Researcher: The target is a DUF3168 domain-containing protein from Mycoplasmatota, possibly just one domain of it: MGTKERLTYVYGLLNQVLPGHVHYALYVTDNAEPPFIVYQELSKNPKIYADDSYLVKQVTIQITLVTKTKDTTIESSLEEVLQNAGIDFRMISEYSVIDTGIYRVYEIKMEEIKNEQ

The starting binder is a nanobody: DVQLVESGGGSVQAGGSLRLSCAASGKTLRDYTVGWFRQAPGKEREGVAAGNFEAGRTYYADSVKGRFTVSLDNAENTVYLQMNSLKPEDTALYYCAAGMMAVLKGRIVPINAYWGQGTQVTVSS

The predicted pose of the binder on its target:
Amino acid sequence: MGTKERLTYVYGLLNQVLPGHVHYALYVTDNAEPPFIVYQELSKNPKIYADDSYLVKQVTIQITLVTKTKDTTIESSLEEVLQNAGIDFRMISEYSVIDTGIYRVYEIKMEEIKNEQ
Amino acid sequence: DVQLVESGGGSVQAGGSLRLSCAASGKTLRDYTVGWFRQAPGKEREGVAAGNFEAGRTYYADSVKGRFTVSLDNAENTVYLQMNSLKPEDTALYYCAAGMMAVLKGRIVPINAYWGQGTQVTVSS
């Protein structure tokens, strides 16, 4: 699964949680109100090698849920969508931003398998 | 972890130009949103420019739009801030940050970012 296909797949999962409020990377808005989700692919790291080339990369994607106030219903919906998709995830921080809301940050790990003939 | 090192600061007369550099080790900057922030004495830190070069997206604060340009040299793993037509009010300690960022109501908000130690820019009239 290449980068475009992976990001499209993740978008589709997140869009189940907050339809129409999912954005990739640098999200620019004058008037957006929470809730919304921003996600970004942070890194690809080689994980498994064969004959001086790699077969599997580990991909880290950061997902940030922003809500005006603490909203455990949306949080549970997001976590359930990831769990049902079999995606390894971890909540790494949660904090308040003045005049914006609550930021809840997840990291997910996905693998990209390279086939060589 | 990402380690960021800014350079290129200095003193310049109003109307002049400087180019700041943000070099990274440990991680590839193309995979992050990279932002430039500045803080003058007695003022709150403000974001002036941000870019996500993989997504092809940039943003500039109104106070610097048209004068500042953010760019990436992927081969050198370095982000630049080109600052033209500098004004005394641009005097500040400039920081780069890498991570996730949003622009909310015209304000660049860093999310879980790594920060450099800063480089001083002084613009004399």

Where is the site?

Modeller: It spans several of the target's β-strands and neighbouring loops, mixing hydrophobic and polar side chains. All structures and binding outcomes here are computed, not measured. Numbering runs sequentially along each chain rather than by an antibody scheme, and substitutions always belong to the binder. The starting nanobody, our first working design, has no reliable placement on the target.

Researcher: What happens with A55D in CDR2, plus M100F, K105R and N112Y in CDR3?

Modeller: Predicted binding is weaker. The step adds an acid and two aromatic rings, but neither version settles on the target, so contacts cannot explain the loss.

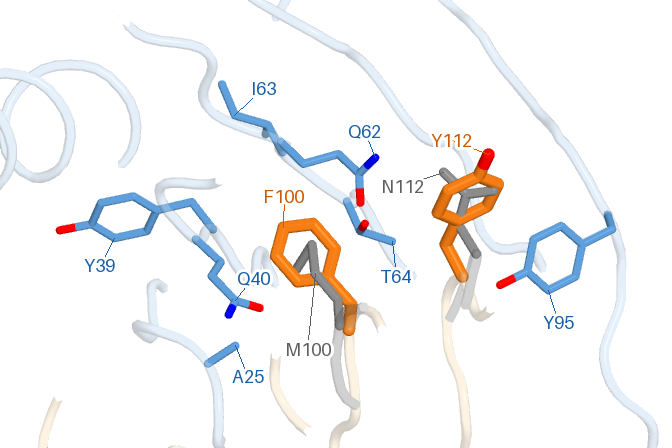
Binder M100F and N112Y near target Q40, Q62 and Y95, with old side chains gray, new ones orange and target residues blue. In every panel, a dashed line is a polar contact in that particular model; the discussion ignores those that don't recur across predictions.

Researcher: And G51Y in CDR2 with V103Y in CDR3?

Modeller: These also weaken predicted binding. Both put large rings in place of small residues, though with the placement still uncertain, no specific clash can be blamed.

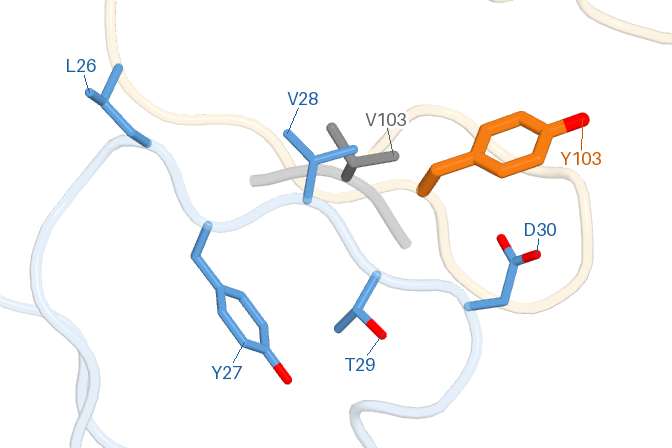
Binder V103Y beside target L26 through D30.

Researcher: How about R57I in CDR2 with V103L?

Modeller: Binding is predicted to be weaker. One removes a positive charge and the other lengthens a hydrophobic side chain. Again there are no dependable contacts to interpret, and the starting sequence stays.

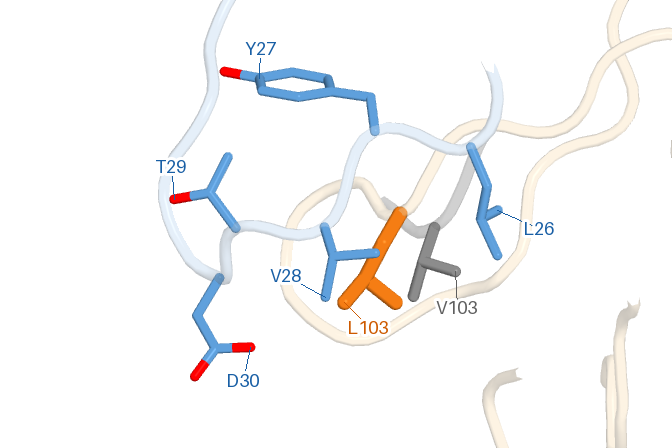
Binder V103L with target Y27, V28 and T29.

Researcher: What about T33S in CDR1 and L104I in CDR3?

Modeller: Predicted binding is stronger, and this becomes the working design. A defined interface appears: binder S33 hydrogen-bonds to target Q40, and binder I104 rests against target F36. A hydroxyl suits glutamine's amide, as a hydrophobic chain suits an aromatic ring, but either substitution could be responsible.

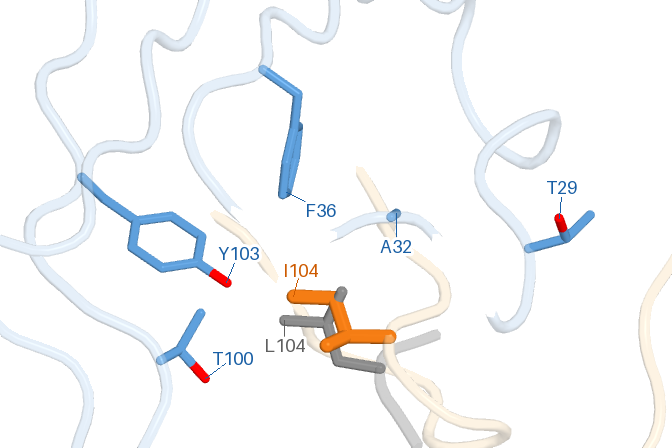
Binder L104I near target A32, F36 and T100.

Researcher: Next, Y32W, A50S, M101L and I104M?

Modeller: Much weaker predicted binding, and the placement becomes unreliable. In the working design, binder Y32, A50 and I104 lie against target L42, L26 and F36 respectively, while the backbone of binder M101 hydrogen-bonds to that of target L26. Reshaping three hydrophobic contacts at once may be too much, so the step is dropped.

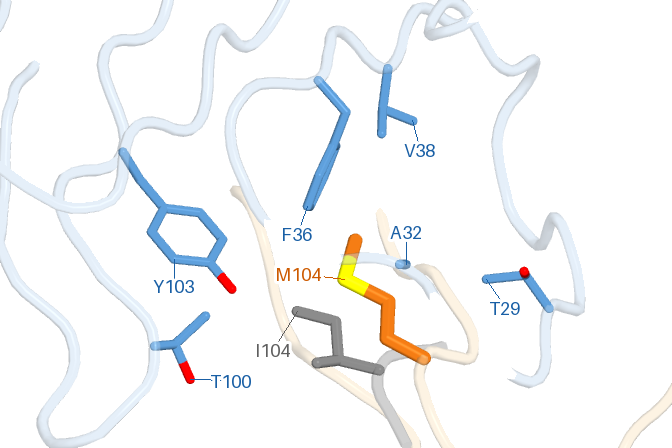
Binder I104M with target F36, V38 and T100.

Researcher: What do G99N and I104L do in CDR3?

Modeller: They strengthen predicted binding and are both kept. The restored leucine meets target A32 and T100 as well as F36. Binder position 99 exchanges a faint contact with target Q40 for equally faint ones with L42 and Q62. Binder V103 also gains a backbone-to-backbone hydrogen bond with target T29. Since leucine returns in a better design, isoleucine is evidently not essential.

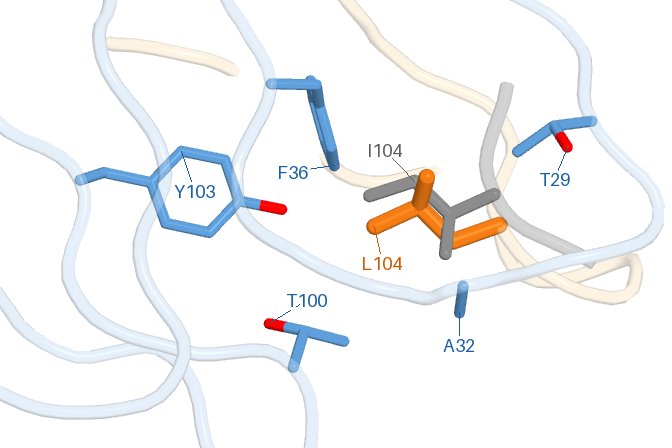
Binder I104L beside target A32, F36 and T100.

Researcher: And A102S with R107L, in the same loop?

Modeller: Predicted binding becomes far weaker, with no trustworthy placement left. Binder A102 only grazes target Y27, whereas binder R107 hydrogen-bonds to the backbone of target I98. Leucine's side chain cannot make that bond, a plausible cause, though the serine may contribute. Neither is kept.

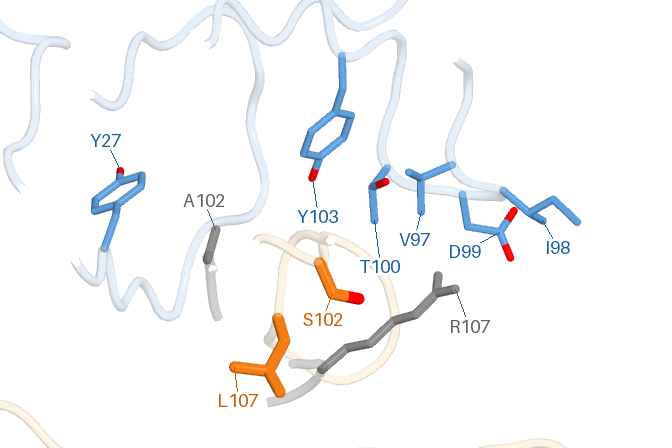
Binder R107L and A102S, laid onto the earlier design's pose, with target Y27, I98 and T100.

Researcher: How do T58L in CDR2 and A102I fare?

Modeller: Predicted binding is much stronger, giving a new working design. Where alanine skims target Y27, binder I102 nestles against target F36, V38 and Y103. Binder position 58 goes from no steady contact to brushing target L26, and binder N52 shifts its hydrogen bond from target Q40 to the backbone of A25. Filling that hydrophobic patch seems the likeliest explanation, although the isoleucine is not tested alone.

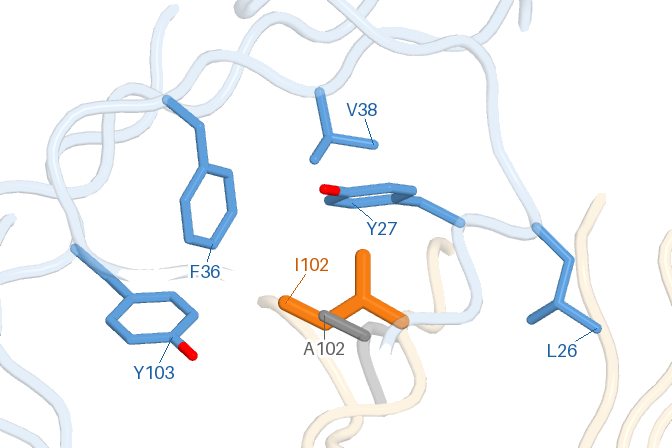
Binder A102I with target F36, V38 and Y103.

Researcher: What follows from Y32P, N99D, P110L and N112S?

Modeller: A far weaker predicted interaction, so the working design stands. Proline gives up binder Y32's packing against target L42 and just brushes Q40. Binder D31 next door loses its backbone hydrogen bond to target Q40, perhaps because proline constrains CDR1, and binder N52 loses its bond to target A25. Binder position 110 stays marginal at target Y95. There are gains, including hydrogen bonds from binder D99's backbone to target Q40 and from binder S112 to target Q62, but they apparently do not compensate.

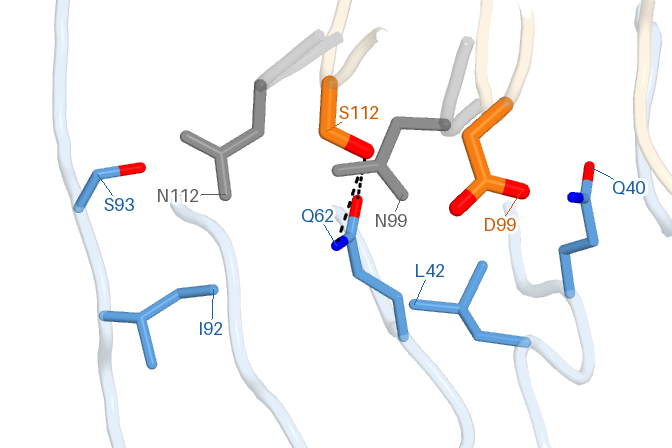
Binder N99D and N112S near target Q40, Q62 and I92.

Researcher: Then Y32R, S33N, G106D and R107L?

Modeller: Predicted binding weakens sharply, and the nanobody has no dependable position. The step alters binder Y32's contact with target L42, binder S33's hydrogen bond to target Q40, and binder R107's bond, now to target T100. It also puts an acid at binder position 106, near the like-charged target D30. Any of these could matter, and all are discarded.

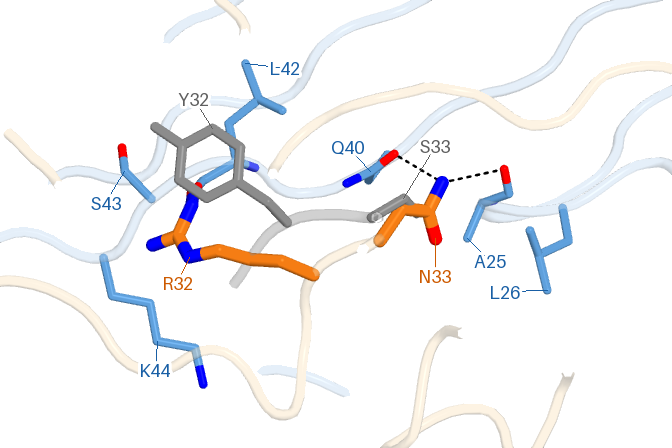
Binder S33N and Y32R with target L26, Q40 and L42.

Researcher: What about S33D, L58W, M100Q and N112L?

Modeller: Binding is predicted to be stronger, and all four carry forward. Binder D33 retains the hydrogen bond to target Q40, adding packing against target L26 and a bond to its backbone. Binder Q100 trades methionine's packing along target V38, Y39, Q40 and Q62 for a hydrogen bond to T64. Binder L112 turns glancing contacts into packing with target I92, S93 and V105, while binder W58 still only brushes target L26.

Elsewhere, binder I111 reaches target V105 and binder R107 bonds to the target's I98 backbone, although binder N52 leaves target A25 and binder K105 stops packing against target D30. Matching polar groups to polar partners, and leucine to a hydrophobic patch, probably helps, but the credit cannot be divided.

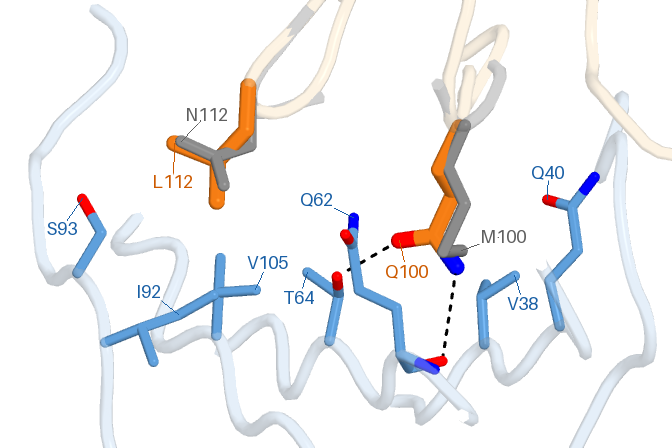
Binder M100Q and N112L with target T64, I92, S93 and V105.

Researcher: And D33F with G51L?

Modeller: This pair makes predicted binding much weaker and is set aside. Binder F33 lies against target L26 and Q40 but cannot supply aspartate's hydrogen bonds. Binder L51 loses glycine's light touch on target L26. Binder A50, R57 and Y59 also lose contacts with target L26, Y24 and V28 respectively, suggesting that the added bulk displaces CDR2.

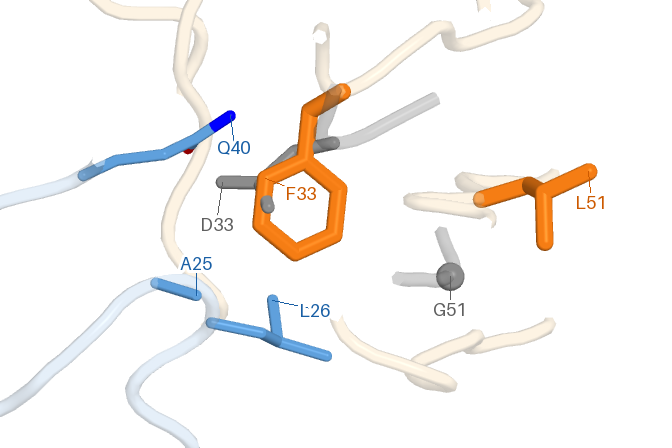
Binder D33F and G51L beside target A25, L26 and Q40.

Researcher: What happens with N99G, Q100F, M101S and L104M?

Modeller: Predicted binding is far weaker, and none is retained. Binder F100 lies against target Q40, L42 and Q62 but forfeits the hydrogen bond to T64. Binder G99 has no steady contact, and position 101 shifts its light touch from target L26 and Y27 to A25. Binder M104 adds target A32 and F36 to leucine's contact with T100, yet binder D33 and A50 lose interactions with target L26, and binder R57 with target Y24. Local packing gains seem unable to offset those losses.

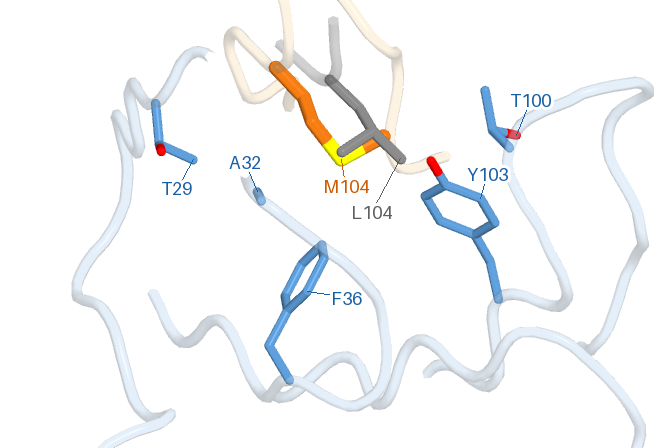
Binder L104M with target A32, F36 and T100.

Researcher: How about Y32E and K105R?

Modeller: Predicted binding is essentially unchanged, so the working design stays. Binder E32 only grazes target Q40 and L42, giving up tyrosine's packing. Binder R105 preserves the backbone bond with target T29, but exchanges lysine's salt bridge to target E33 for contact with D30 and a hydrogen bond to the backbone of D99. Binder Q100 gains a bond to target Q62. Gains and losses may cancel.

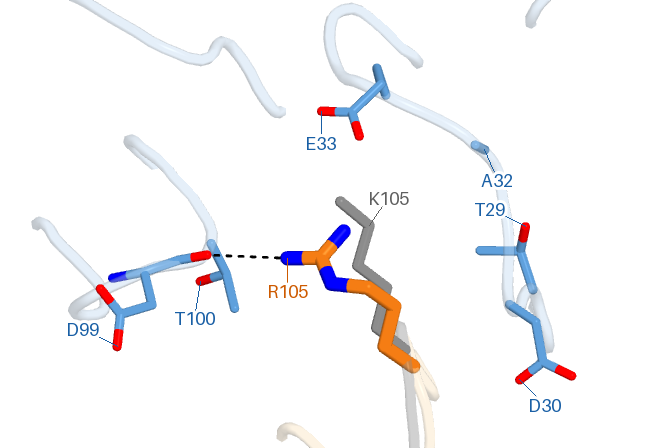
Binder K105R with target T29, D30, E33 and D99.

Researcher: And V109L with I111S in CDR3?

Modeller: Weaker predicted binding, so neither is adopted. Binder L109 extends valine's packing from target Y103 to V97 and T100. Binder S111 still meets target Y103, contacts T64 and hydrogen-bonds to T64 and Q62, but loses isoleucine's contact with target V105. Binder N99 and R107 gain hydrogen bonds too. The contacts do not clearly explain the decline, though lost hydrophobic burial may outweigh the new polar bonds.

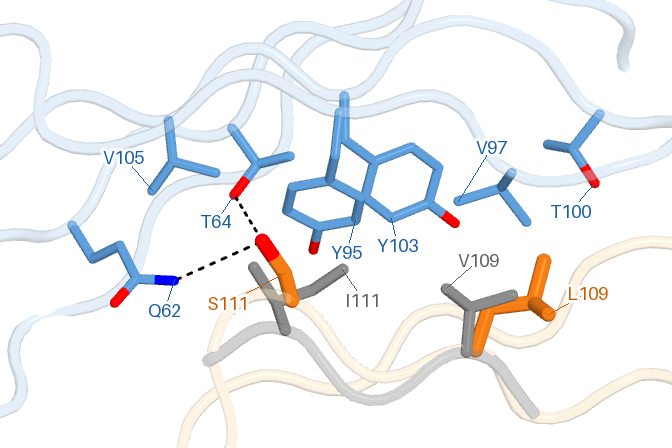
Binder I111S and V109L with target T64, V97, Y103 and V105.

Researcher: Which design is best overall?

Modeller: The one carrying T33D, T58W, G99N, M100Q, A102I and N112L. Its predicted binding is far stronger than the start's, and its interface is modelled with confidence: DVQLVESGGGSVQAGGSLRLSCAASGKTLRDYDVGWFRQAPGKEREGVAAGNFEAGRWYYADSVKGRFTVSLDNAENTVYLQMNSLKPEDTALYYCAANQMIVLKGRIVPILAYWGQGTQVTVSS

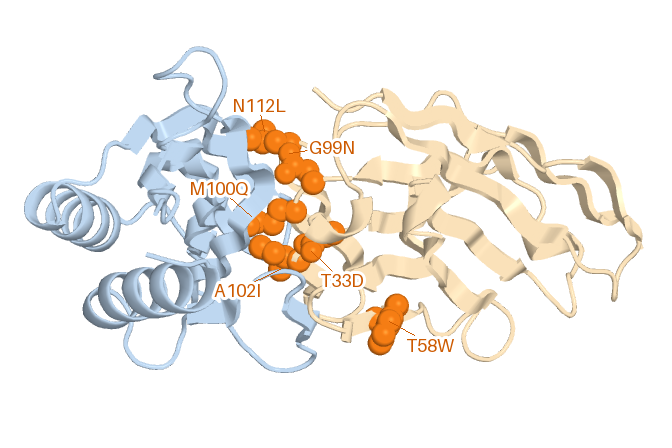
The final complex, with the target pale blue, the binder pale orange and side chains that differ from the start as orange spheres.

Researcher: So what does this target want from a binder?

Modeller: The predictions favor aliphatic CDR3 side chains on its hydrophobic patches. Binder I102 covers target F36, V38 and Y103; binder V109 and I111 share target Y103; and binder I111 and L112 cover target V105, with the leucine also reaching target I92. Binder L104 rests on target T100, while binder Y32, A50 and Y59 meet target L42, L26 and V28 respectively.

They also favor well-placed hydrogen bonds: binder D33 to target Q40 and the L26 backbone, binder Q100 to target T64, and binder R57 and R107 to the target backbone at Y24 and L26, and at I98, respectively. The backbone of binder V103 pairs with target Y27 and T29, and that of binder K105 with T29. Binder Y32 and K105 appear replaceable as a pair by glutamate and arginine.

The binder changes to avoid are bulk at 33 and 51, phenylalanine at 100, methionine at 104, leucine at 107 and serine at 111. Each appears only alongside other substitutions, so these are cautions drawn from weaker predicted combinations.